# Designing a minibinder against a Paenibacillus UPF0102 protein

An arginine on a target helix stands out at this site, a positive charge beside a mostly nonpolar patch formed by that helix, a strand and a proline-containing loop. The target is the UPF0102 protein FE782_22950 from Paenibacillus, or possibly one domain of it. All structures and binding effects here were predicted, and experiments might disagree.

Target sequence: MNGGRRKATGAAGEAAAAAYLRSVGYAVVASNWRCRYGEVDLVAEAKDGALVFVEVRTRSEGTLGRFGAPLESITPKKQATLRRCAQSYLQRLPSAPAAVRFDCIGVVLDADGRSVSINHVDNAF

Starting binder, 64 residues: QNYNVSAFRISKTEFFVLVPKGDGFDVYLVDVYDEKDVLERLPGGLSKEVKEKIEEKIREIINQ

Predicted complex (target, then binder):
């Protein structure tokens, strides 16, 4: 399942999400940020000074309707992991951000690994 | 004694609280369901002064 995800597909999805964020005015300040509790896909700063921890969900165009669900809600366990990673990140900051958010970005890739849609949900979890 | 604590709502009931320490912060995740329970939900080991400052910040956010 998650451990079997192809590196190139996940990397392409995360790259697309990062490019999207930059295009709408975010600064991507970290990617694949690891701590002892897990990993955060992207960390970004919004124009208004919010620090945003981003979960990226990537799907292939051919599998969109597999379960009929939206980008799946983030499980309570994953949410807790991301909270702890965010705590670790915040501890190292030289100054407090204006706000803290947890967002989700869904990316759909075509067969060539190009993004065909981006769905950005603010305060997703 | 005079602490510039910051608090951020991150969900309906969850707040991050940043308490300055050295060049960075001690960061707490505080789960509060009702503003009258804020002090009860704060982690132990914090001074009374710091707890009162945190409560003030969280109550401000809840009442916005």
């Amino acid at each position: 399942m998650n451990g079997g995800r192809r590196k190139a597909t996940g990397a392409a999805g995360e790259a697309a999400a990062a490019a999207y964020l930059r295009s709408v005015g975010y600064a991507v300040v970290a990617s694949n940020w690891r701590c002892r509790y897990g990993e955060v896909d992207l960390v970004a700063e919004a124009k208004d000074g919010a620090l945003v921890f981003v979960e990226v969900r990537t799907r292939s165009e051919g599998t969109l309707g597999r379960f009929g669900a939206p980008l799946e809600s983030i499980t309570p366990k994953k949410q807790a992991t991301l909270r702890r990673c965010a705590q670790s990140y915040l501890q190292r900051l030289p100054s407090a951000p204006a706000a803290v958010r947890f967002d989700c970005i869904g990316v759909v890739l075509d067969a060539d690994g190009r993004s065909v849609s981006i769905n950005h949900v603010d305060n997703a979890f | 004694q005079n602490y510039n604590v910051s608090a951020f709502r991150i969900s309906k009931t969850e707040f991050f609280v940043l308490v300055p320490k050295g060049d960075g912060f001690d960061v707490y995740l505080v789960d509060v369901y009702d503003e009258k329970d804020v002090l009860e939900r704060l982690p132990g080991g914090l001074s009374k002064e710091v707890k009162e400052k945190i409560e003030e910040k969280i109550r401000e956010i809840i009442n916005q």

The starting binder presented three strands to the site. Its Phe16 lay against the target's helix and strand, with Ile10 alongside, and its Glu14 formed a salt bridge with the target's Arg83. Binder Val27 met the helix, while Phe8, Leu18 and Phe25 faced the loop. Each variant was built on the current lead and compared with it.

## The central patch and neighbouring loop

My guess from the model was that Phe16→Glu weakened binding greatly. On the binder's second strand, Phe16 had touched target Arg83, Ala86, Gln87, Leu90, Val100 and Phe102, but the variant had no reliable docked structure. Burying a carboxylate among largely nonpolar groups was probably too costly, even near an arginine.

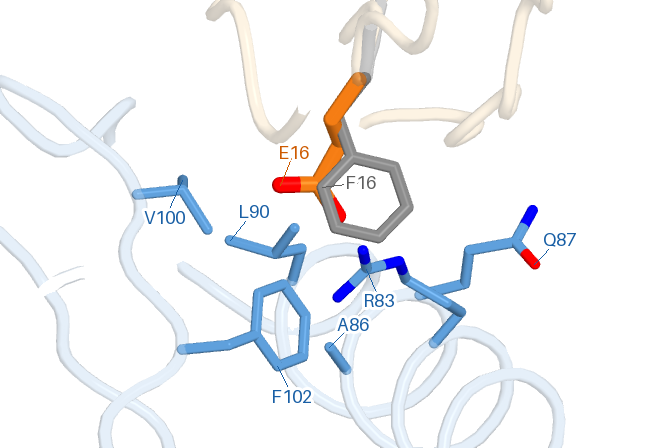
Phe16→Glu laid onto the earlier pose near Arg83, Leu90, Val100 and Phe102, with the old side chain gray, the new one orange and target residues blue. Only one of the repeated predictions is pictured each time, with dashes for its possible hydrogen bonds; the text goes by what most predictions agree on, which may be fewer bonds.

Ser6→Asp was modelled next and appeared to enhance binding. Ser6, on the first strand, had only grazed target Ala96, whereas aspartate rested against it. That closer fit may have helped, and the variant became the current lead.

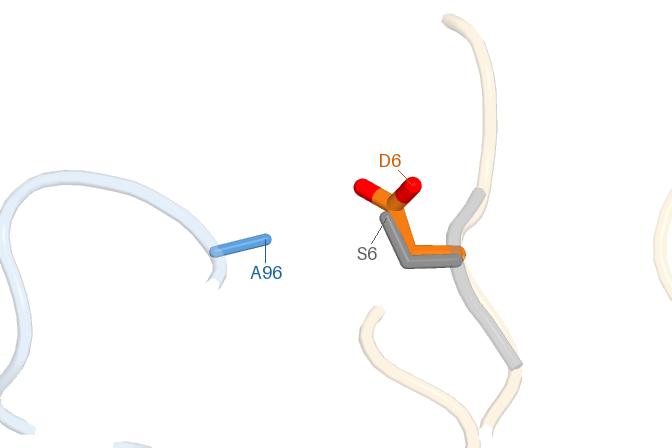
Ser6→Asp beside target Ala96.

According to the prediction, Phe8→Ala + Phe16→Met made the binder far worse at holding the target. First-strand Phe8 had covered target Pro97, Ala98, Ala99 and Val100, and with both rings gone the model could not place the binder confidently. Tiny alanine and flexible methionine probably offered too little flat surface, though their effects were not separated.

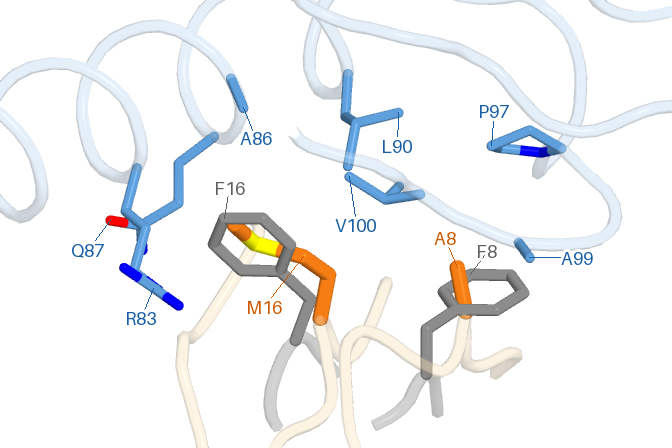
Phe8→Ala + Phe16→Met near target Arg83, Leu90, Pro97 and Val100.

With Phe16→Tyr + Phe25→Val, the modelled interaction lost much of its strength, and no dependable pose emerged. Third-strand Phe25 had leaned on target Leu93, Ser95 and Ala96. Valine may have fallen short of that loop, or tyrosine's hydroxyl may have been unwelcome in the central patch.

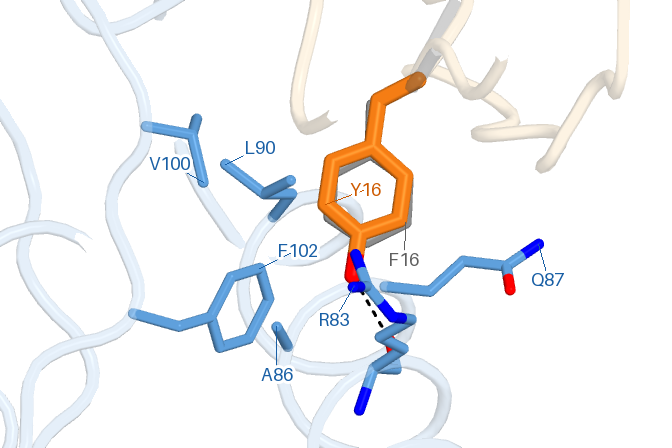
Phe16→Tyr near target Ala86, Leu90, Val100 and Phe102.

With Phe8→Tyr + Leu18→Arg, the binder likely ranked above the current lead. Tyr8 kept most of the old ring's packing and added a hydrogen bond to the backbone of target Pro97. On the second strand, Leu18 had touched Ala96; Arg18 instead hydrogen-bonded to the backbone of Leu90 and Leu93. Arginine suits such places because carbonyls at a helix end often lack partners.

Nearby, binder Phe25 traded Leu93 and Ser95 for packing on Gln91, Val27 gained a backbone hydrogen bond to Gln91, and Asp6 eased off Ala96. Both substitutions were carried forward.

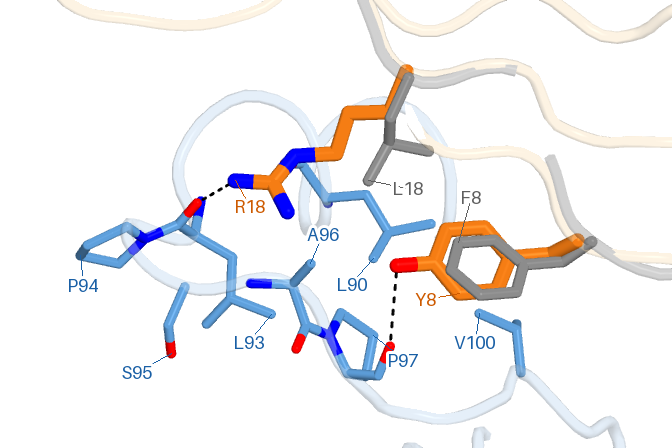
Phe8→Tyr + Leu18→Arg near target Leu90, Leu93, Pro97 and Val100.

## The rim near target Gln91

Given Lys21→Glu + Asp26→Lys, the model expected diminished binding. Binder position 21, in a loop, made no lasting target contact either way, and third-strand position 26 only brushed Gln91 before and after. Farther off, Glu14 lost its salt bridge, and Ile10 exchanged packing on Arg83 and Val100 for a backbone hydrogen bond to Arg83.

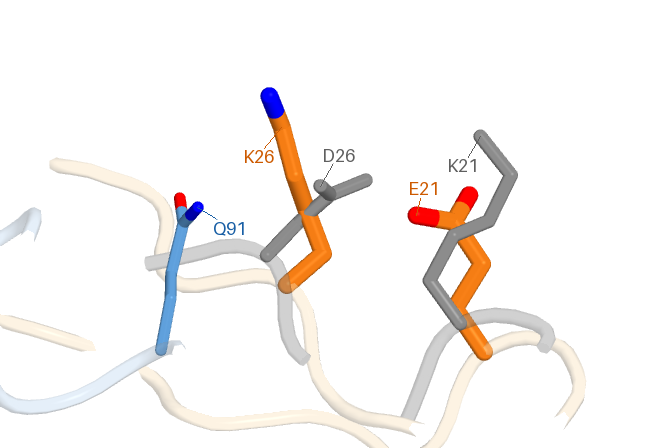
Lys21→Glu + Asp26→Lys, with target Gln91.

For Asp26→Lys alone, my reading of the prediction was again weaker binding, so this charge reversal sufficed by itself. Lys26 still hardly reached target Gln91, while Phe25 lost its packing there and Asp6 returned to Ala96. Extra positive charge might be unwelcome near an arginine-bearing helix, but the contacts gave no clear explanation.

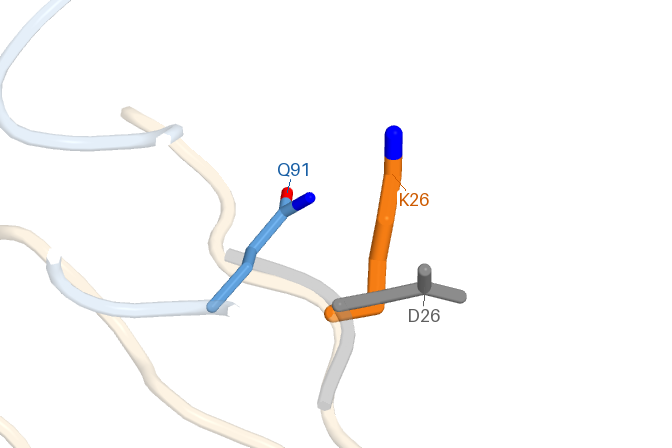
Asp26→Lys beside target Gln91.

Asp26→Lys + Arg41→Lys also appeared to impair binding when modelled. Binder loop position 41 had no stable target contact with either side chain. Phe25 again lost its packing on Gln91, and Ile10 and Phe16 slipped off Val100. The shared Lys26 was the simplest explanation.

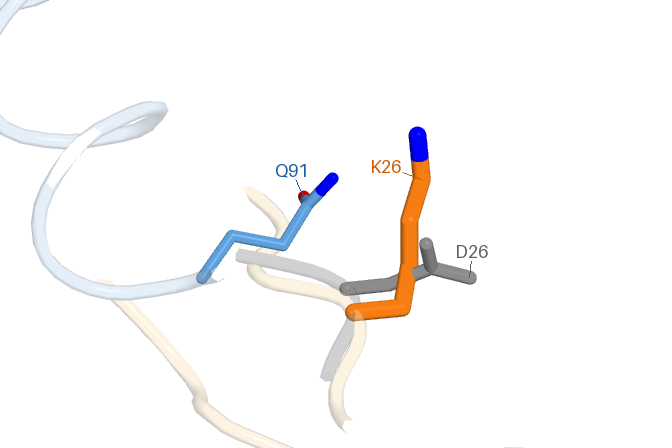
Asp26→Lys, from the variant with Arg41→Lys, beside target Gln91.

## The target's loop backbone and the binder's helix

Arg18→Glu, according to the prediction, left the binder far less able to hold the target. Arginine had bonded to the backbone of target Leu90 and Leu93; with glutamate, the binder's placement became uncertain. A carboxylate cannot donate hydrogen bonds to carbonyl oxygens and probably repelled them.

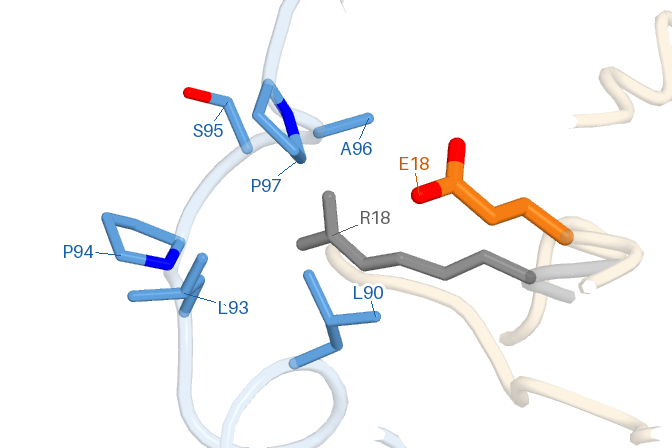
Arg18→Glu near target Leu90, Leu93 and Pro94.

The Ile62→Leu variant kept about the same computed strength as the current lead. Neither residue, on the binder's helix, touched the target consistently, so this conservative swap probably had little to alter. Ile62 was retained.

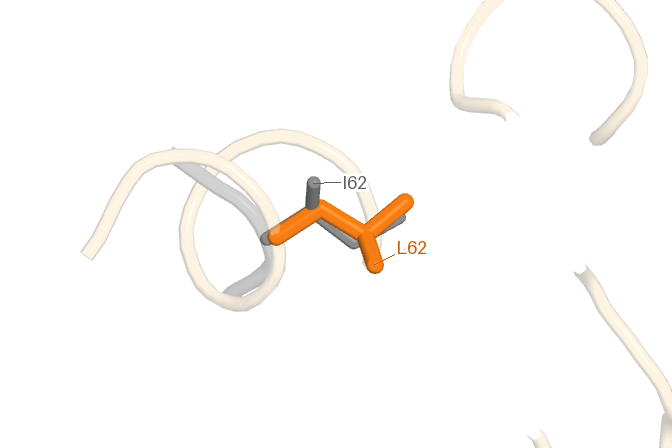
Ile62→Leu, with no target residue close enough to draw.

Phe25→Tyr + Lys53→Glu likely placed the binder above the current lead. Phe25 had packed on target Gln91 and Pro94 and shared a backbone hydrogen bond with Gln91; Tyr25 instead hydrogen-bonded to the backbone of Pro94. Position 53, on the binder's helix, had no regular target contact in either form. The new hydroxyl was a plausible cause, but a charge effect from Glu53 could not be excluded. Both were kept.

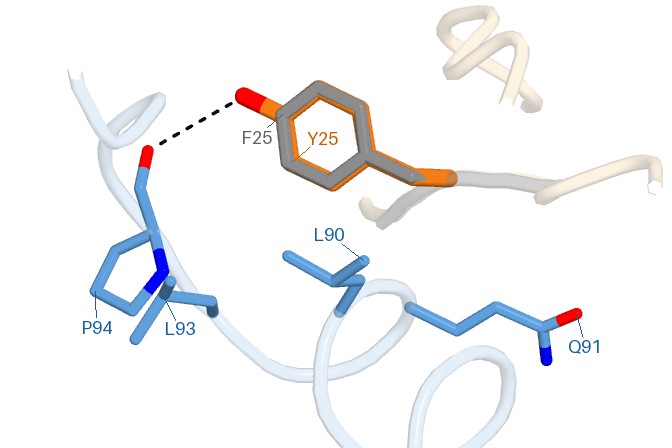
Phe25→Tyr near target Gln91, Leu93 and Pro94.

Given Asp6→Ile + Tyr8→Asp, the model expected sharply reduced binding and found no convincing pose. Asp6 had only skimmed target Ala96, whereas Tyr8 had bonded to Pro97 and covered Pro97, Ala99 and Val100. Replacing that ring with a short, charged group seemed the likelier cause.

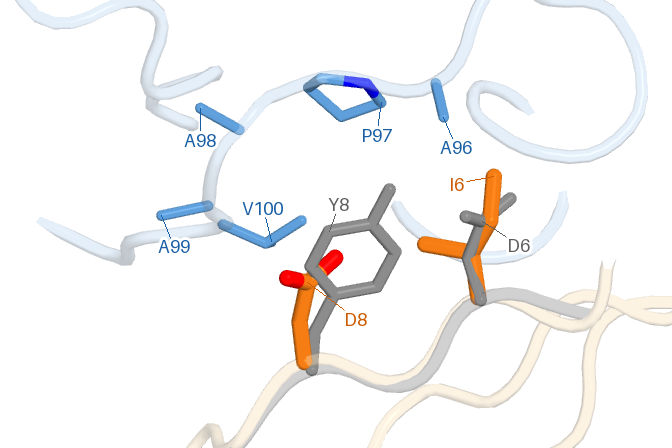
Asp6→Ile + Tyr8→Asp laid onto the earlier pose near target Ala96, Pro97 and Val100.

My model-based guess for Arg18→Gln + Asp26→Pro was much weaker binding. No trustworthy complex was obtained. Glutamine can donate hydrogen bonds but is shorter than arginine and uncharged, so it may have served the Leu90 and Leu93 backbone poorly. Proline, lacking a backbone NH, could also have disrupted the binder's third strand.

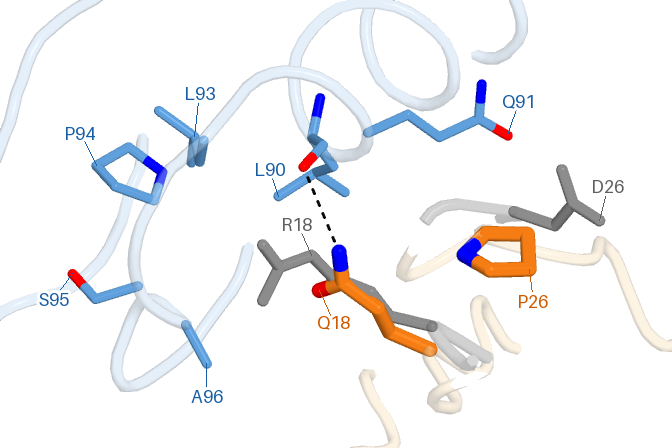
Arg18→Gln + Asp26→Pro near target Leu90, Gln91 and Leu93.

## The helix face and adjoining loop

In the model, Glu14→Gln + Leu29→Ile appeared to impair binding. Neutral Gln14, on the second strand, gave up the salt bridge and scarcely met target Arg83. Third-strand Leu29 had grazed Arg83 and Gln87, while Ile29 packed on Gln87. That contact and new ones from Ile10 and Arg18 apparently could not offset the lost charge pair, although neither substitution was tested alone.

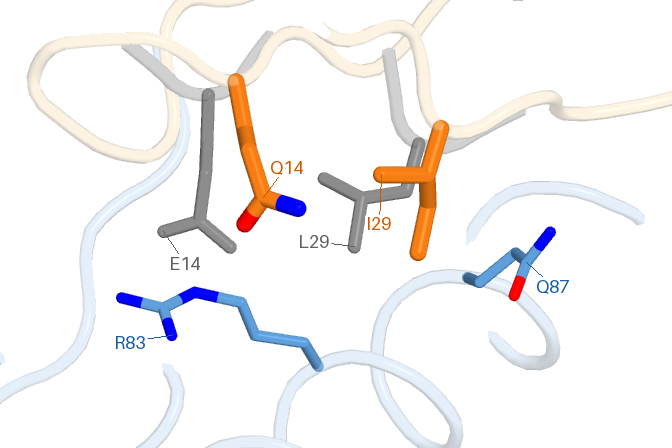
Glu14→Gln + Leu29→Ile near target Arg83 and Gln87.

Arg18→Thr + Val27→Thr was predicted to make the binder far worse at holding the target, with no credible docking. Third-strand Val27 had packed on target Gln87, Leu90 and Gln91, its backbone hydrogen-bonding to both glutamines. Threonine there preserved shape but added polarity, while at position 18 it was probably too short to replace arginine's bonds.

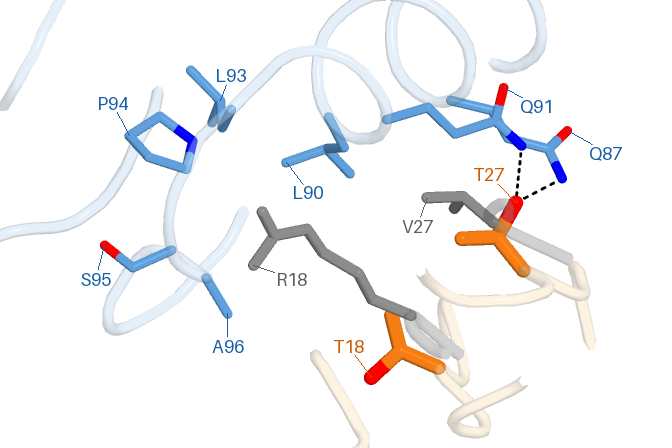
Arg18→Thr + Val27→Thr near target Gln87, Leu90, Gln91 and Leu93.

The Tyr8→Phe variant roughly matched the current lead in predicted strength. The hydrogen bond to target Pro97 disappeared, but the ring still covered Pro97, Ala99 and Val100. Arg18 and Asp6 gained some packing, and Val27 lost its bond to Gln91. The hydroxyl thus seemed dispensable, suggesting that Arg18 had supplied most of the earlier paired gain. Tyr8 stayed.

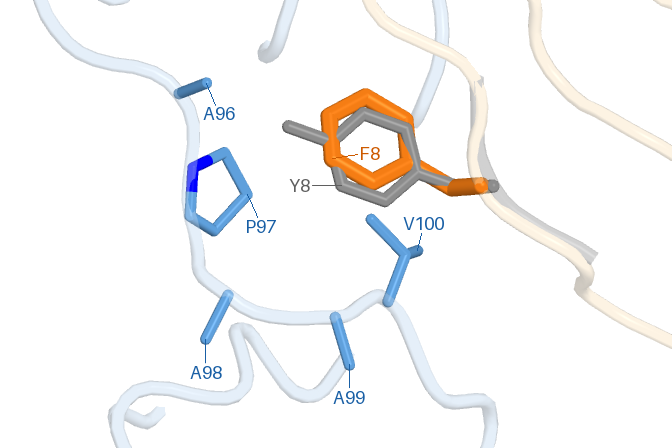
Tyr8→Phe near target Pro97, Ala99 and Val100.

With Glu14→Asp + Val27→Leu, the binder likely ranked far below the current lead, and its position on the target was unresolved. The shorter aspartate may have missed Arg83, or the bulkier leucine may have crowded Gln87, Leu90 and Gln91, where valine had fitted.

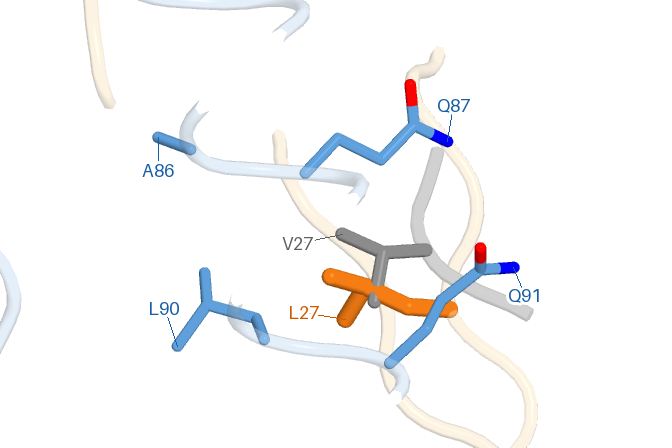
Val27→Leu near target Gln87, Leu90 and Gln91.

## The whole interface

The best design combined Ser6→Asp + Phe8→Tyr + Leu18→Arg + Phe25→Tyr + Lys53→Glu. It was predicted to bind far better than the starting binder, with a confidently modelled interface.

Final binder: QNYNVDAYRISKTEFFVRVPKGDGYDVYLVDVYDEKDVLERLPGGLSKEVKEEIEEKIREIINQ

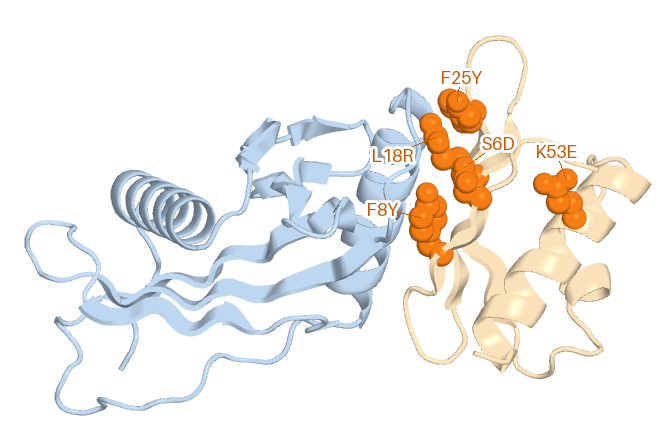
The final complex, with the target pale blue, the binder pale orange and side chains that differ from the start as orange spheres.

The predictions favored a nonpolar core, with binder Phe16 and the unvaried Ile10 over target Val100 and Phe102, compact Val27 against the helix, and either phenylalanine or tyrosine at position 8 over Pro97. Around it, they favored Glu14 paired with target Arg83 and hydrogen-bond donors aimed at the target's backbone: long, positive Arg18 toward Leu90 and Leu93 and, less certainly, Tyr25 toward Pore-facing Pro94. Asp6 was also preferred to serine.

They argued most directly against glutamate at binder positions 16 or 18 and lysine at 26. Paired substitutions also cautioned against removing the rings at 8 or 25, shortening Arg18, neutralizing or shortening Glu14, putting proline at 26, or making position 27 larger or more polar.